# Recognition of an actinomycete Lsr2 family protein by a minibinder

The target, an Lsr2 family protein from Actinomycetes: MAQKVQVLLVDDLEGGEADETVTFALDGKSYEIDLSTSNADKLRTVLEPYVKGGRRTGGRSARGKGRASGGGSSQDTAKIRAWAKDQGYEVNDRGRVPANIREAYEKANG

The starting binder, of 88 residues: GKKNSDDDGGALSVDTLEELVDWLEKILDRAKKTGKINVIALGIVVARALIDAIDNVDDDGDYAAKLDKLQDKAEDILDELEELYAAQ

This is the structural model for those sequences.
Amino acid sequence: MAQKVQVLLVDDLEGGEADETVTFALDGKSYEIDLSTSNADKLRTVLEPYVKGGRRTGGRSARGKGRASGGGSSQDTAKIRAWAKDQGYEVNDRGRVPANIREAYEKANG
Amino acid sequence: GKKNSDDDGGALSVDTLEELVDWLEKILDRAKKTGKINVIALGIVVARALIDAIDNVDDDGDYAAKLDKLQDKAEDILDELEELYAAQ
């Protein structure tokens, strides 16, 4: 028996018409969200540097929400900080990595 | 002001980051109004990615204050989203 269903996608963020269903995961759980093309494009833009800099596996345990191990937020930033601390540079545990330290990292490891 | 030399291997412009943080704020507002887990979860993903993206911008000093404000705003939004998420 054929059941005719007209799909009406409503953008979960703004309530207008959605054009796509996007699947994503957070802390090992999968979710779907319906987005307009505009909102889907913004999501892609946000994730582009994240995807470009790393692999797909988040690498963090959901429990504790710690950042003690690698594979958390940005791998490049974490690597640069770890290297800088090993070299004797003074770096913060969070925030932006100063450009001079990033350049020194590239000279030593490029 | 517009610049025509901003293709530095995937780095987002400060203007784009500002626009995306504004978008993140709208996501938080929707999450608070609806309480939908998929909206809350998306907001966390977006917030974490934006904080990382802002952290990776080469800062020549011209944008340092704006980037600091954007990151602080994104971190505040993430905190609110994580509270909503934990309340589920």

The site centers on a hydrophobic surface formed by the target's Leu13, Phe24, Leu26, Tyr31, Ile33, Leu43 and Val46, with Asp12 and Asp27 at its rim. The binder covers it mainly with helices 2 and 3, while helix 4 also reaches the target's loop residue Arg96.

All structures and binding effects here are computed rather than measured. Each step mutates the working design, the best so far, and is compared with it.

## Step 1: R30H + N38K + A41W

When R30H + N38K + A41W is modeled, the complex is destabilized. Binder His30 loses arginine's hydrogen bond to the target's Asp12 backbone, and Lys38 trades asparagine's hydrogen bonds for a salt bridge to Asp12. The pose shifts and neighboring contacts with the target's Leu26 and Tyr31 loosen, perhaps to accommodate the bulky Trp41. The starting design stays.

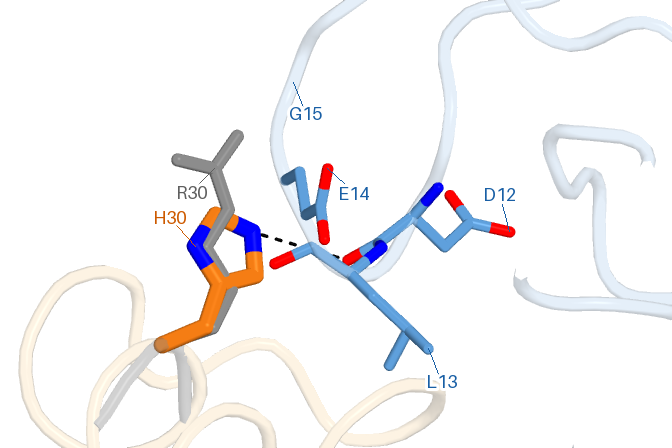
R30H near target Asp12, Leu13 and Glu14, with the old binder laid onto the new pose (old side chain gray, new orange, target blue). Only one of the repeated predictions is pictured each time, with dashes for its possible hydrogen bonds; a bond that most other predictions lack is treated as absent in the text.

## Step 2: R30I + I37W + A41F + V46W

Incorporating R30I + I37W + A41F + V46W is predicted to reduce affinity sharply. No reliable pose emerges. Three small or branched side chains in binder helix 3 become aromatic, plausibly crowding the target's Phe24, Tyr31 and Val46, while Ile30 cannot offer arginine's hydrogen bond. The set is dropped.

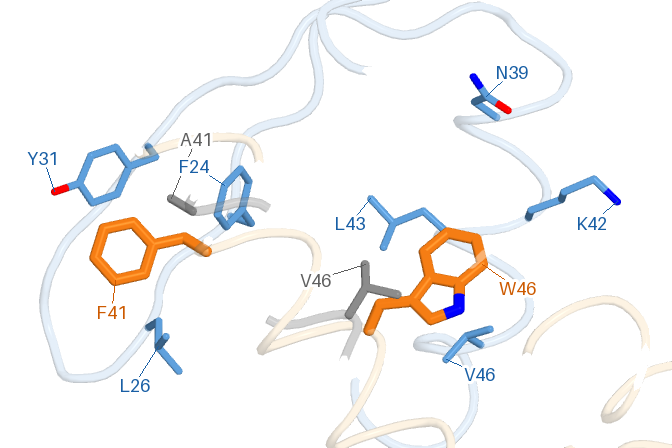
A41F and V46W by target Phe24, Leu26, Tyr31 and Val46.

## Step 3: V57H + A64E + D72F + L78R

For V57H + A64E + D72F + L78R, predicted binding improves. Binder Phe72, replacing an aspartate with no lasting contact, packs against the target's Arg94 and Gly95 and forms a backbone hydrogen bond to Arg94. Binder His57 forms another to Arg96, while Glu64 and Arg78 make no stable contact. A better grip on this loop may explain the gain, though no mutation is isolated. All four enter the working design.

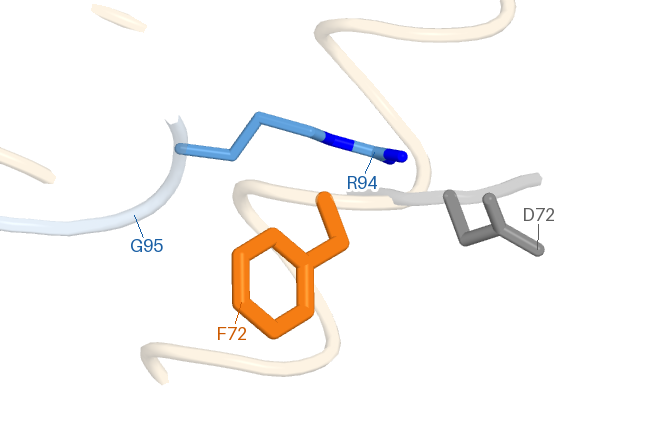
D72F beside target Arg94 and Gly95.

## Step 4: K2P + D8E + D58P

K2P + D8E + D58P is worth a look, because it improves modeled binding. None of these binder positions holds the target before or after, although binder Asn56 gains a hydrogen bond to the target's Arg102. The prolines may stiffen their loops, but the contacts leave the gain largely unexplained. All three are kept.

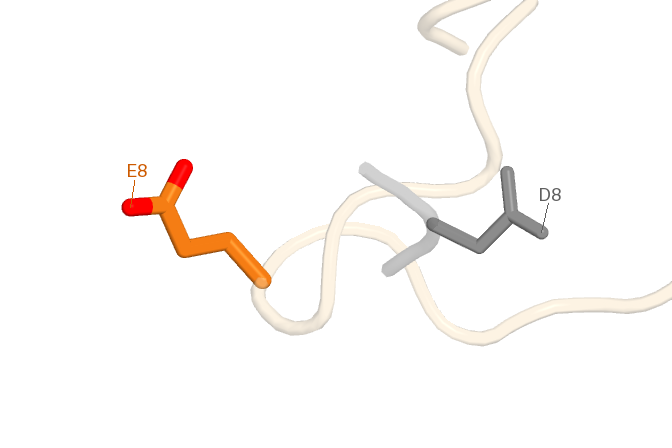
D8E, with the old binder laid onto the new pose and no target residue close enough to draw.

## Step 5: L42F + R48K + D55E + N56Q

L42F + R48K + D55E + N56Q likely leaves complex formation about the same. Binder Phe42 keeps leucine's hydrophobic partners and adds the target's Leu35, and the longer Glu55 gains a salt bridge to Arg81. However, binder Lys48 loses the bridge to Asp27, and Gln56 the hydrogen bond to Arg102. Gains and losses may cancel, and the working design stands.

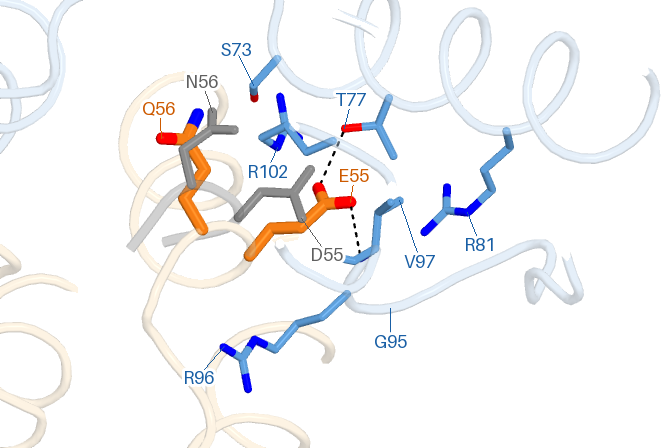
D55E and N56Q near target Thr77, Arg81, Arg96 and Arg102.

## Step 6: A53R

With A53R, the binder may well bind the target more avidly. Where alanine in helix 3 makes no lasting contact, arginine lies against the target's Pro49 and Tyr50 and hydrogen bonds to the backbone of Thr45 and Val46. Its long stem suits packing, and its tip suits carbonyl oxygens. Binder Glu64 also gains a salt bridge to the target's Arg96. The mutation is carried forward.

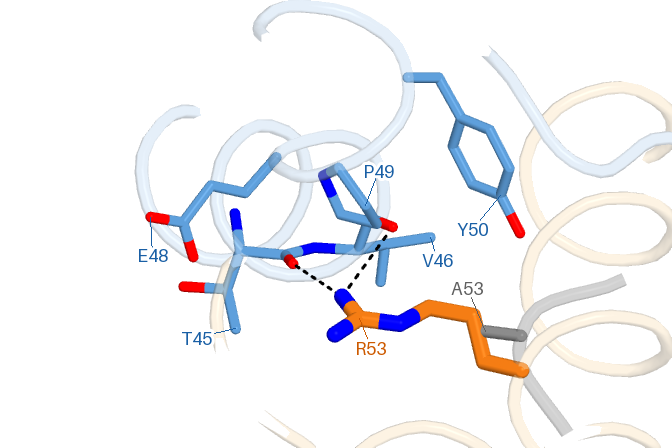
A53R against target Thr45, Val46, Pro49 and Tyr50.

## Step 7: D52R + R53A + D68N + E75F

When D52R + R53A + D68N + E75F is modeled, the complex is destabilized. Reverting binder Arg53 removes the contacts just gained, Arg52 loses aspartate's hydrogen bond to the target's Tyr50, and Phe75 loses glutamate's salt bridge to Arg94. A new bond from binder Asn68 to the Arg96 backbone apparently cannot compensate. None is kept.

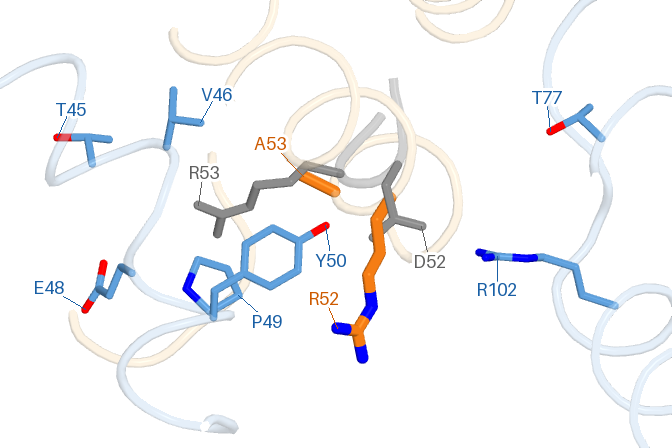
D52R and R53A near target Val46, Pro49 and Tyr50.

## Step 8: W23Y + L42Q + L67E

Incorporating W23Y + L42Q + L67E is expected to reduce affinity greatly. Binder Tyr23 retains tryptophan's packing partners, but Gln42 loses the target's Leu13 and Leu43, and Glu67 gives up leucine's packing against Arg96. A polar amide in the hydrophobic center is a plausible cause. The set is dropped.

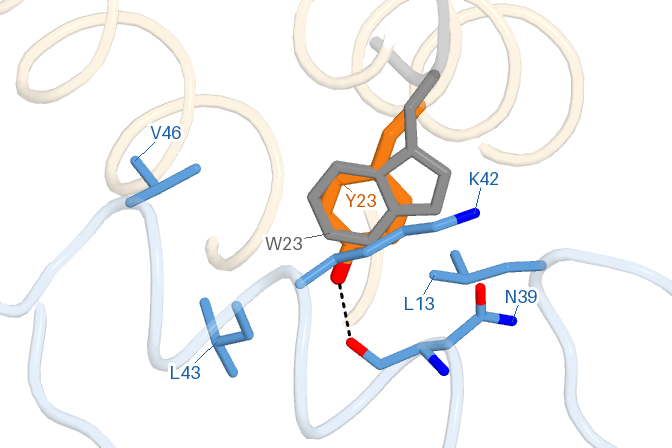
W23Y among target Leu13, Asn39, Lys42 and Leu43.

## Step 9: E64D

For E64D, predicted binding holds. The shorter acid in binder helix 4 still forms a salt bridge with the target's Arg96, suggesting that either length will serve. Glu64 stays.

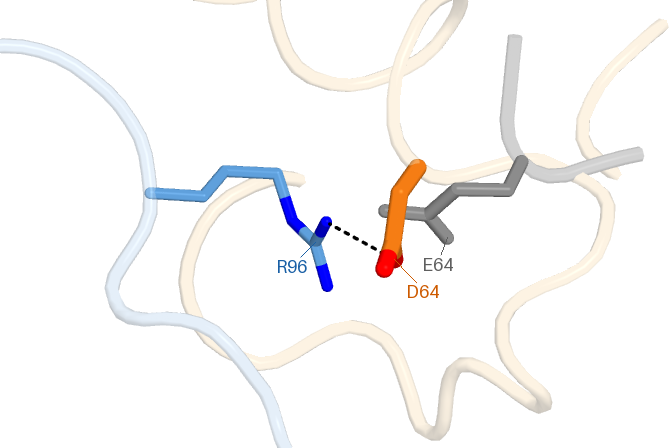
E64D beside target Arg96.

## Step 10: L20D + N38Q + L42Y

L20D + N38Q + L42Y is worth a look, because it severely impairs modeled binding. Binder Asp20 loses leucine's packing on the target's Lys42, and Gln38 loses asparagine's contacts with Tyr31 and Glu32. Binder Tyr42 touches the same residues as phenylalanine in step 5, but brings a hydroxyl into nonpolar surroundings. Any of these could contribute, and none is kept.

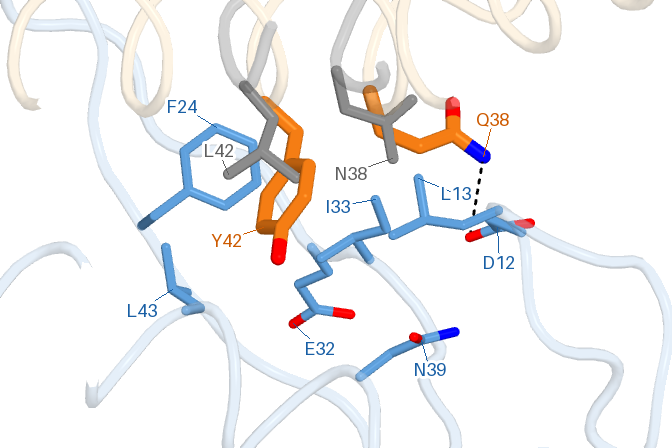
L42Y and N38Q near target Asp12, Leu13, Phe24 and Ile33.

## Step 11: D6Y + D68N + E75Y

D6Y + D68N + E75Y likely leaves complex formation essentially unaffected. Binder Tyr75 still packs on the target's Arg94, and Asp79 takes over the salt bridge. Binder Asn68 bonds to the Arg96 backbone as other bonds to this loop lapse, and Tyr6 only grazes Glu48. The loop seems to accept alternative partners. The working design is unchanged.

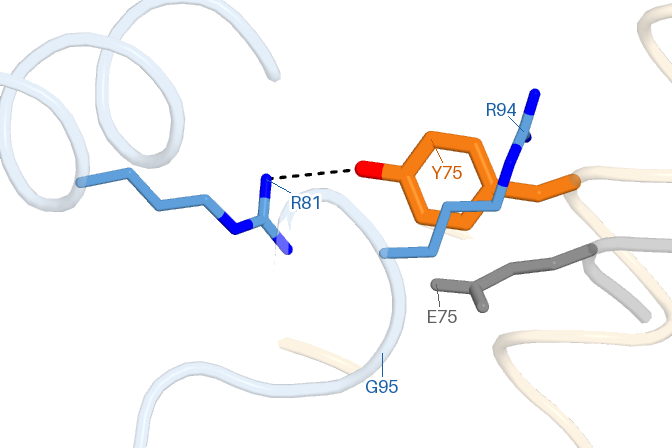
E75Y near target Arg81, Arg94 and Gly95.

## Step 12: D6Y + G9A + Y85F

With D6Y + G9A + Y85F, the binder may well bind much as before. Binder Phe85 loses tyrosine's hydrogen bond to the target's Tyr31 but still packs on Leu26, so the hydroxyl appears dispensable. Binder Tyr6 and Ala9 make no persistent contact. The set is not adopted.

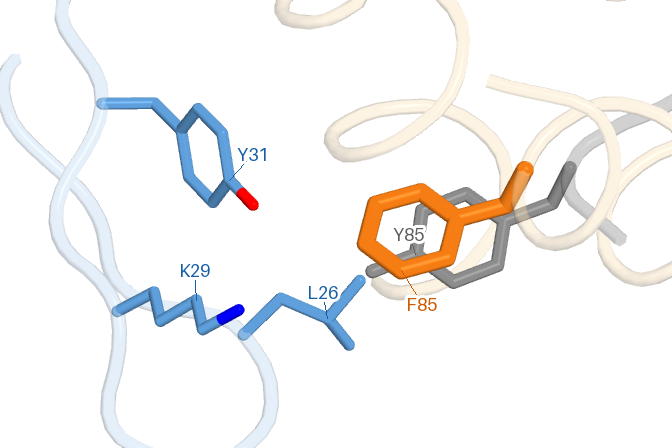
Y85F by target Leu26, Lys29 and Tyr31.

## Step 13: E8D + L12I + L42A + V46E

When E8D + L12I + L42A + V46E is modeled, the complex is strongly destabilized. Its pose cannot be assigned with confidence. Binder Ala42 probably leaves a cavity against the target's Phe24 and Ile33, while Glu46 puts a charge beside Leu43 and Val46. The set is dropped.

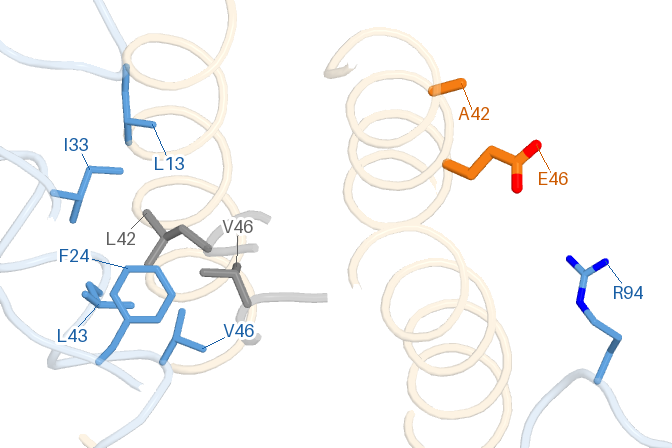
L42A and V46E near target Phe24, Ile33, Leu43 and Val46, with the variant laid onto the earlier pose.

## Step 14: I27S + N38D + L50A + D52R

Incorporating I27S + N38D + L50A + D52R is predicted to reduce affinity steeply. The model finds no dependable pose. Binder Ser27 and Ala50 shorten side chains that cover the target's Leu13 and Val46, Asp38 may repel Asp12, and Arg52 replaces a hydrogen-bond partner of Tyr50. None is kept.

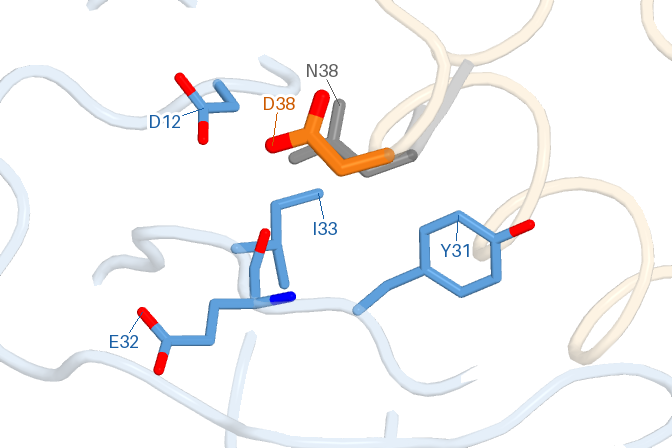
N38D near target Asp12, Tyr31, Glu32 and Ile33.

## Step 15: E8D + A11V + R53A + F72K

For E8D + A11V + R53A + F72K, predicted binding worsens. Binder Ala53 again forfeits arginine's contacts, consistent with step 6. Binder Lys72 still packs on the target's Arg94 and Gly95, but loses the backbone hydrogen bond and adds positive charge to a basic region. Binder positions 8 and 11 remain out of contact. The working design stands.

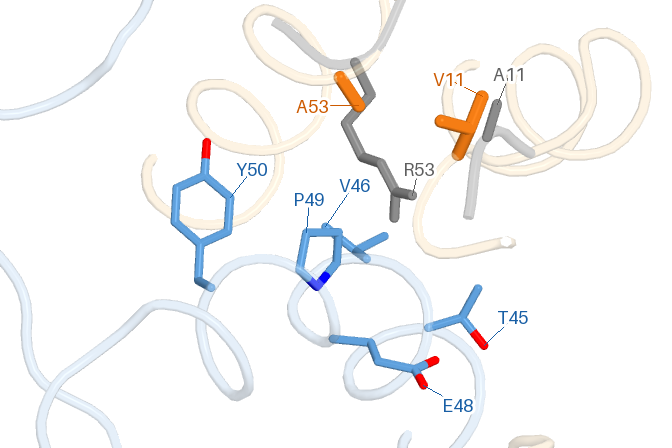
R53A and A11V, with target Thr45, Val46, Pro49 and Tyr50.

## Step 16: V39A + L42R + L50Q + D79N

V39A + L42R + L50Q + D79N is worth a look, because it greatly impairs modeled binding. No credible pose remains. Binder Arg42 would bury a charge against the target's Phe24 and Ile33, while Ala39 and Gln50 would weaken hydrophobic contact with Leu13 and Val46. The set is dropped.

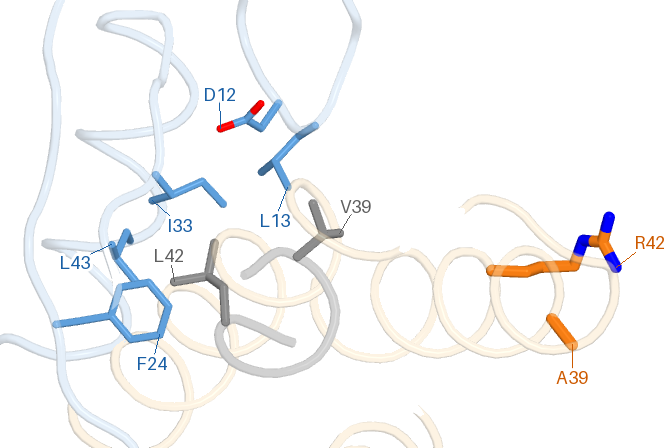
L42R and V39A near target Leu13, Phe24 and Ile33, with the variant laid onto the earlier pose.

## Step 17: V46Y

V46Y likely disfavors complex formation, and strongly. The binder's valine only brushes the target's Leu43 and Val46. Tyrosine packs against both, yet binder Val45 loses the target's Leu47. The contacts alone hardly explain so large an effect, but the ring may wedge the surfaces apart. Valine stays.

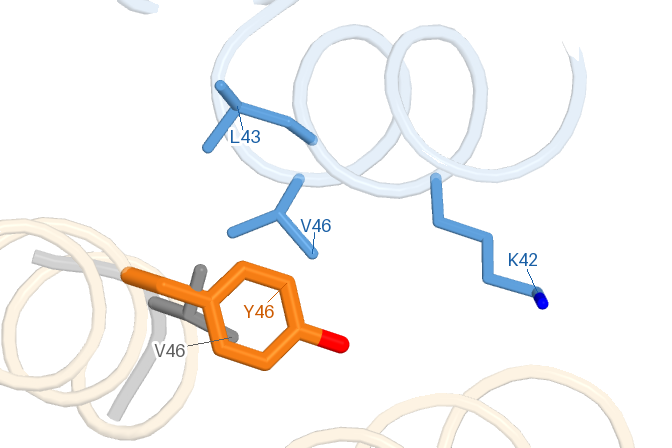
V46Y against target Lys42, Leu43 and Val46.

## Step 18: E75Y

With E75Y, the binder may well bind about as before. Tyrosine gives up glutamate's salt bridge to the target's Arg94 and hydrogen bond to Gly95, while binder Gln71 shifts its hydrogen bond from Gly95 to Arg96. As in step 11, the bridge from position 75 appears inessential. Glu75 stays.

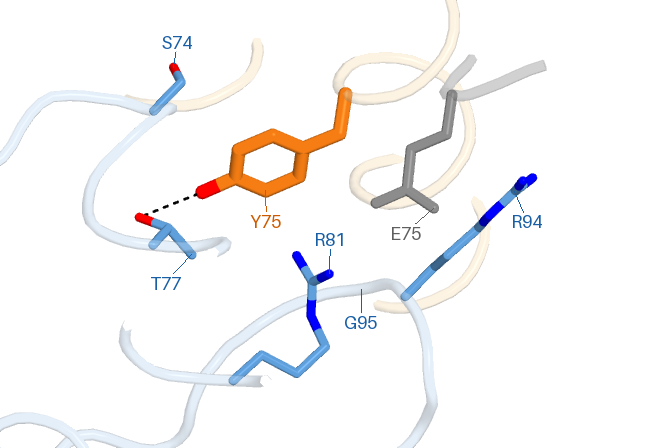
E75Y near target Arg81, Arg94 and Gly95.

## The final design

The best design overall, reached in step 6, carries K2P + D8E + A53R + V57H + D58P + A64E + D72F + L78R. It is predicted to bind far better than the starting design, with a confidently modeled interface.

Its sequence: GPKNSDDEGGALSVDTLEELVDWLEKILDRAKKTGKINVIALGIVVARALIDRIDNHPDDGDYEAKLDKLQFKAEDIRDELEELYAAQ

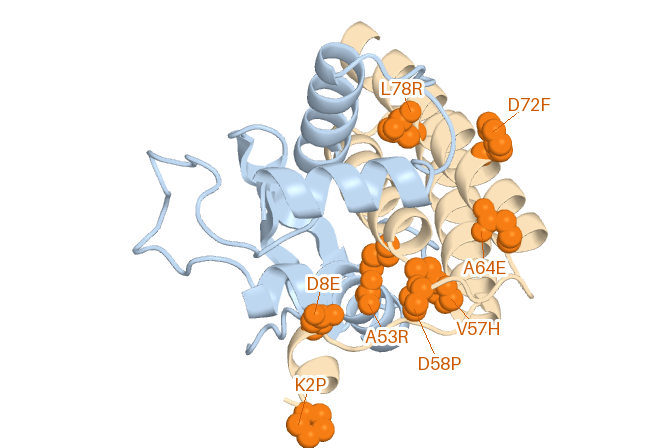
The final complex, with the target pale blue, the binder pale orange and the mutated side chains as orange spheres.

## What this target wants

The predictions favor a closely fitted hydrophobic center. Binder position 42 suits leucine, or apparently phenylalanine, against the target's Leu13, Phe24, Ile33 and Leu43. Binder Leu20, Trp23, Ile27, Val45 and Leu50 surround it, and small residues are favored at 41 and 46. At the rim, the best model retains binder Arg30 and Asn38 for hydrogen bonds to the target's Asp12.

The predicted gains come from outside this center. Binder Arg53, which both packs and bonds to the target's backbone, is the one improvement isolated by a single mutation. The target's loop from Arg94 to Arg96 offers a second foothold, met by binder Phe72, His57 and an acid of either length at 64. Binder positions 75 and 85 are more forgiving.

The predictions argue against aromatic bulk at binder position 46, against losing Arg53, and against polar, charged or undersized residues in the center, although that last lesson rests on combined mutations.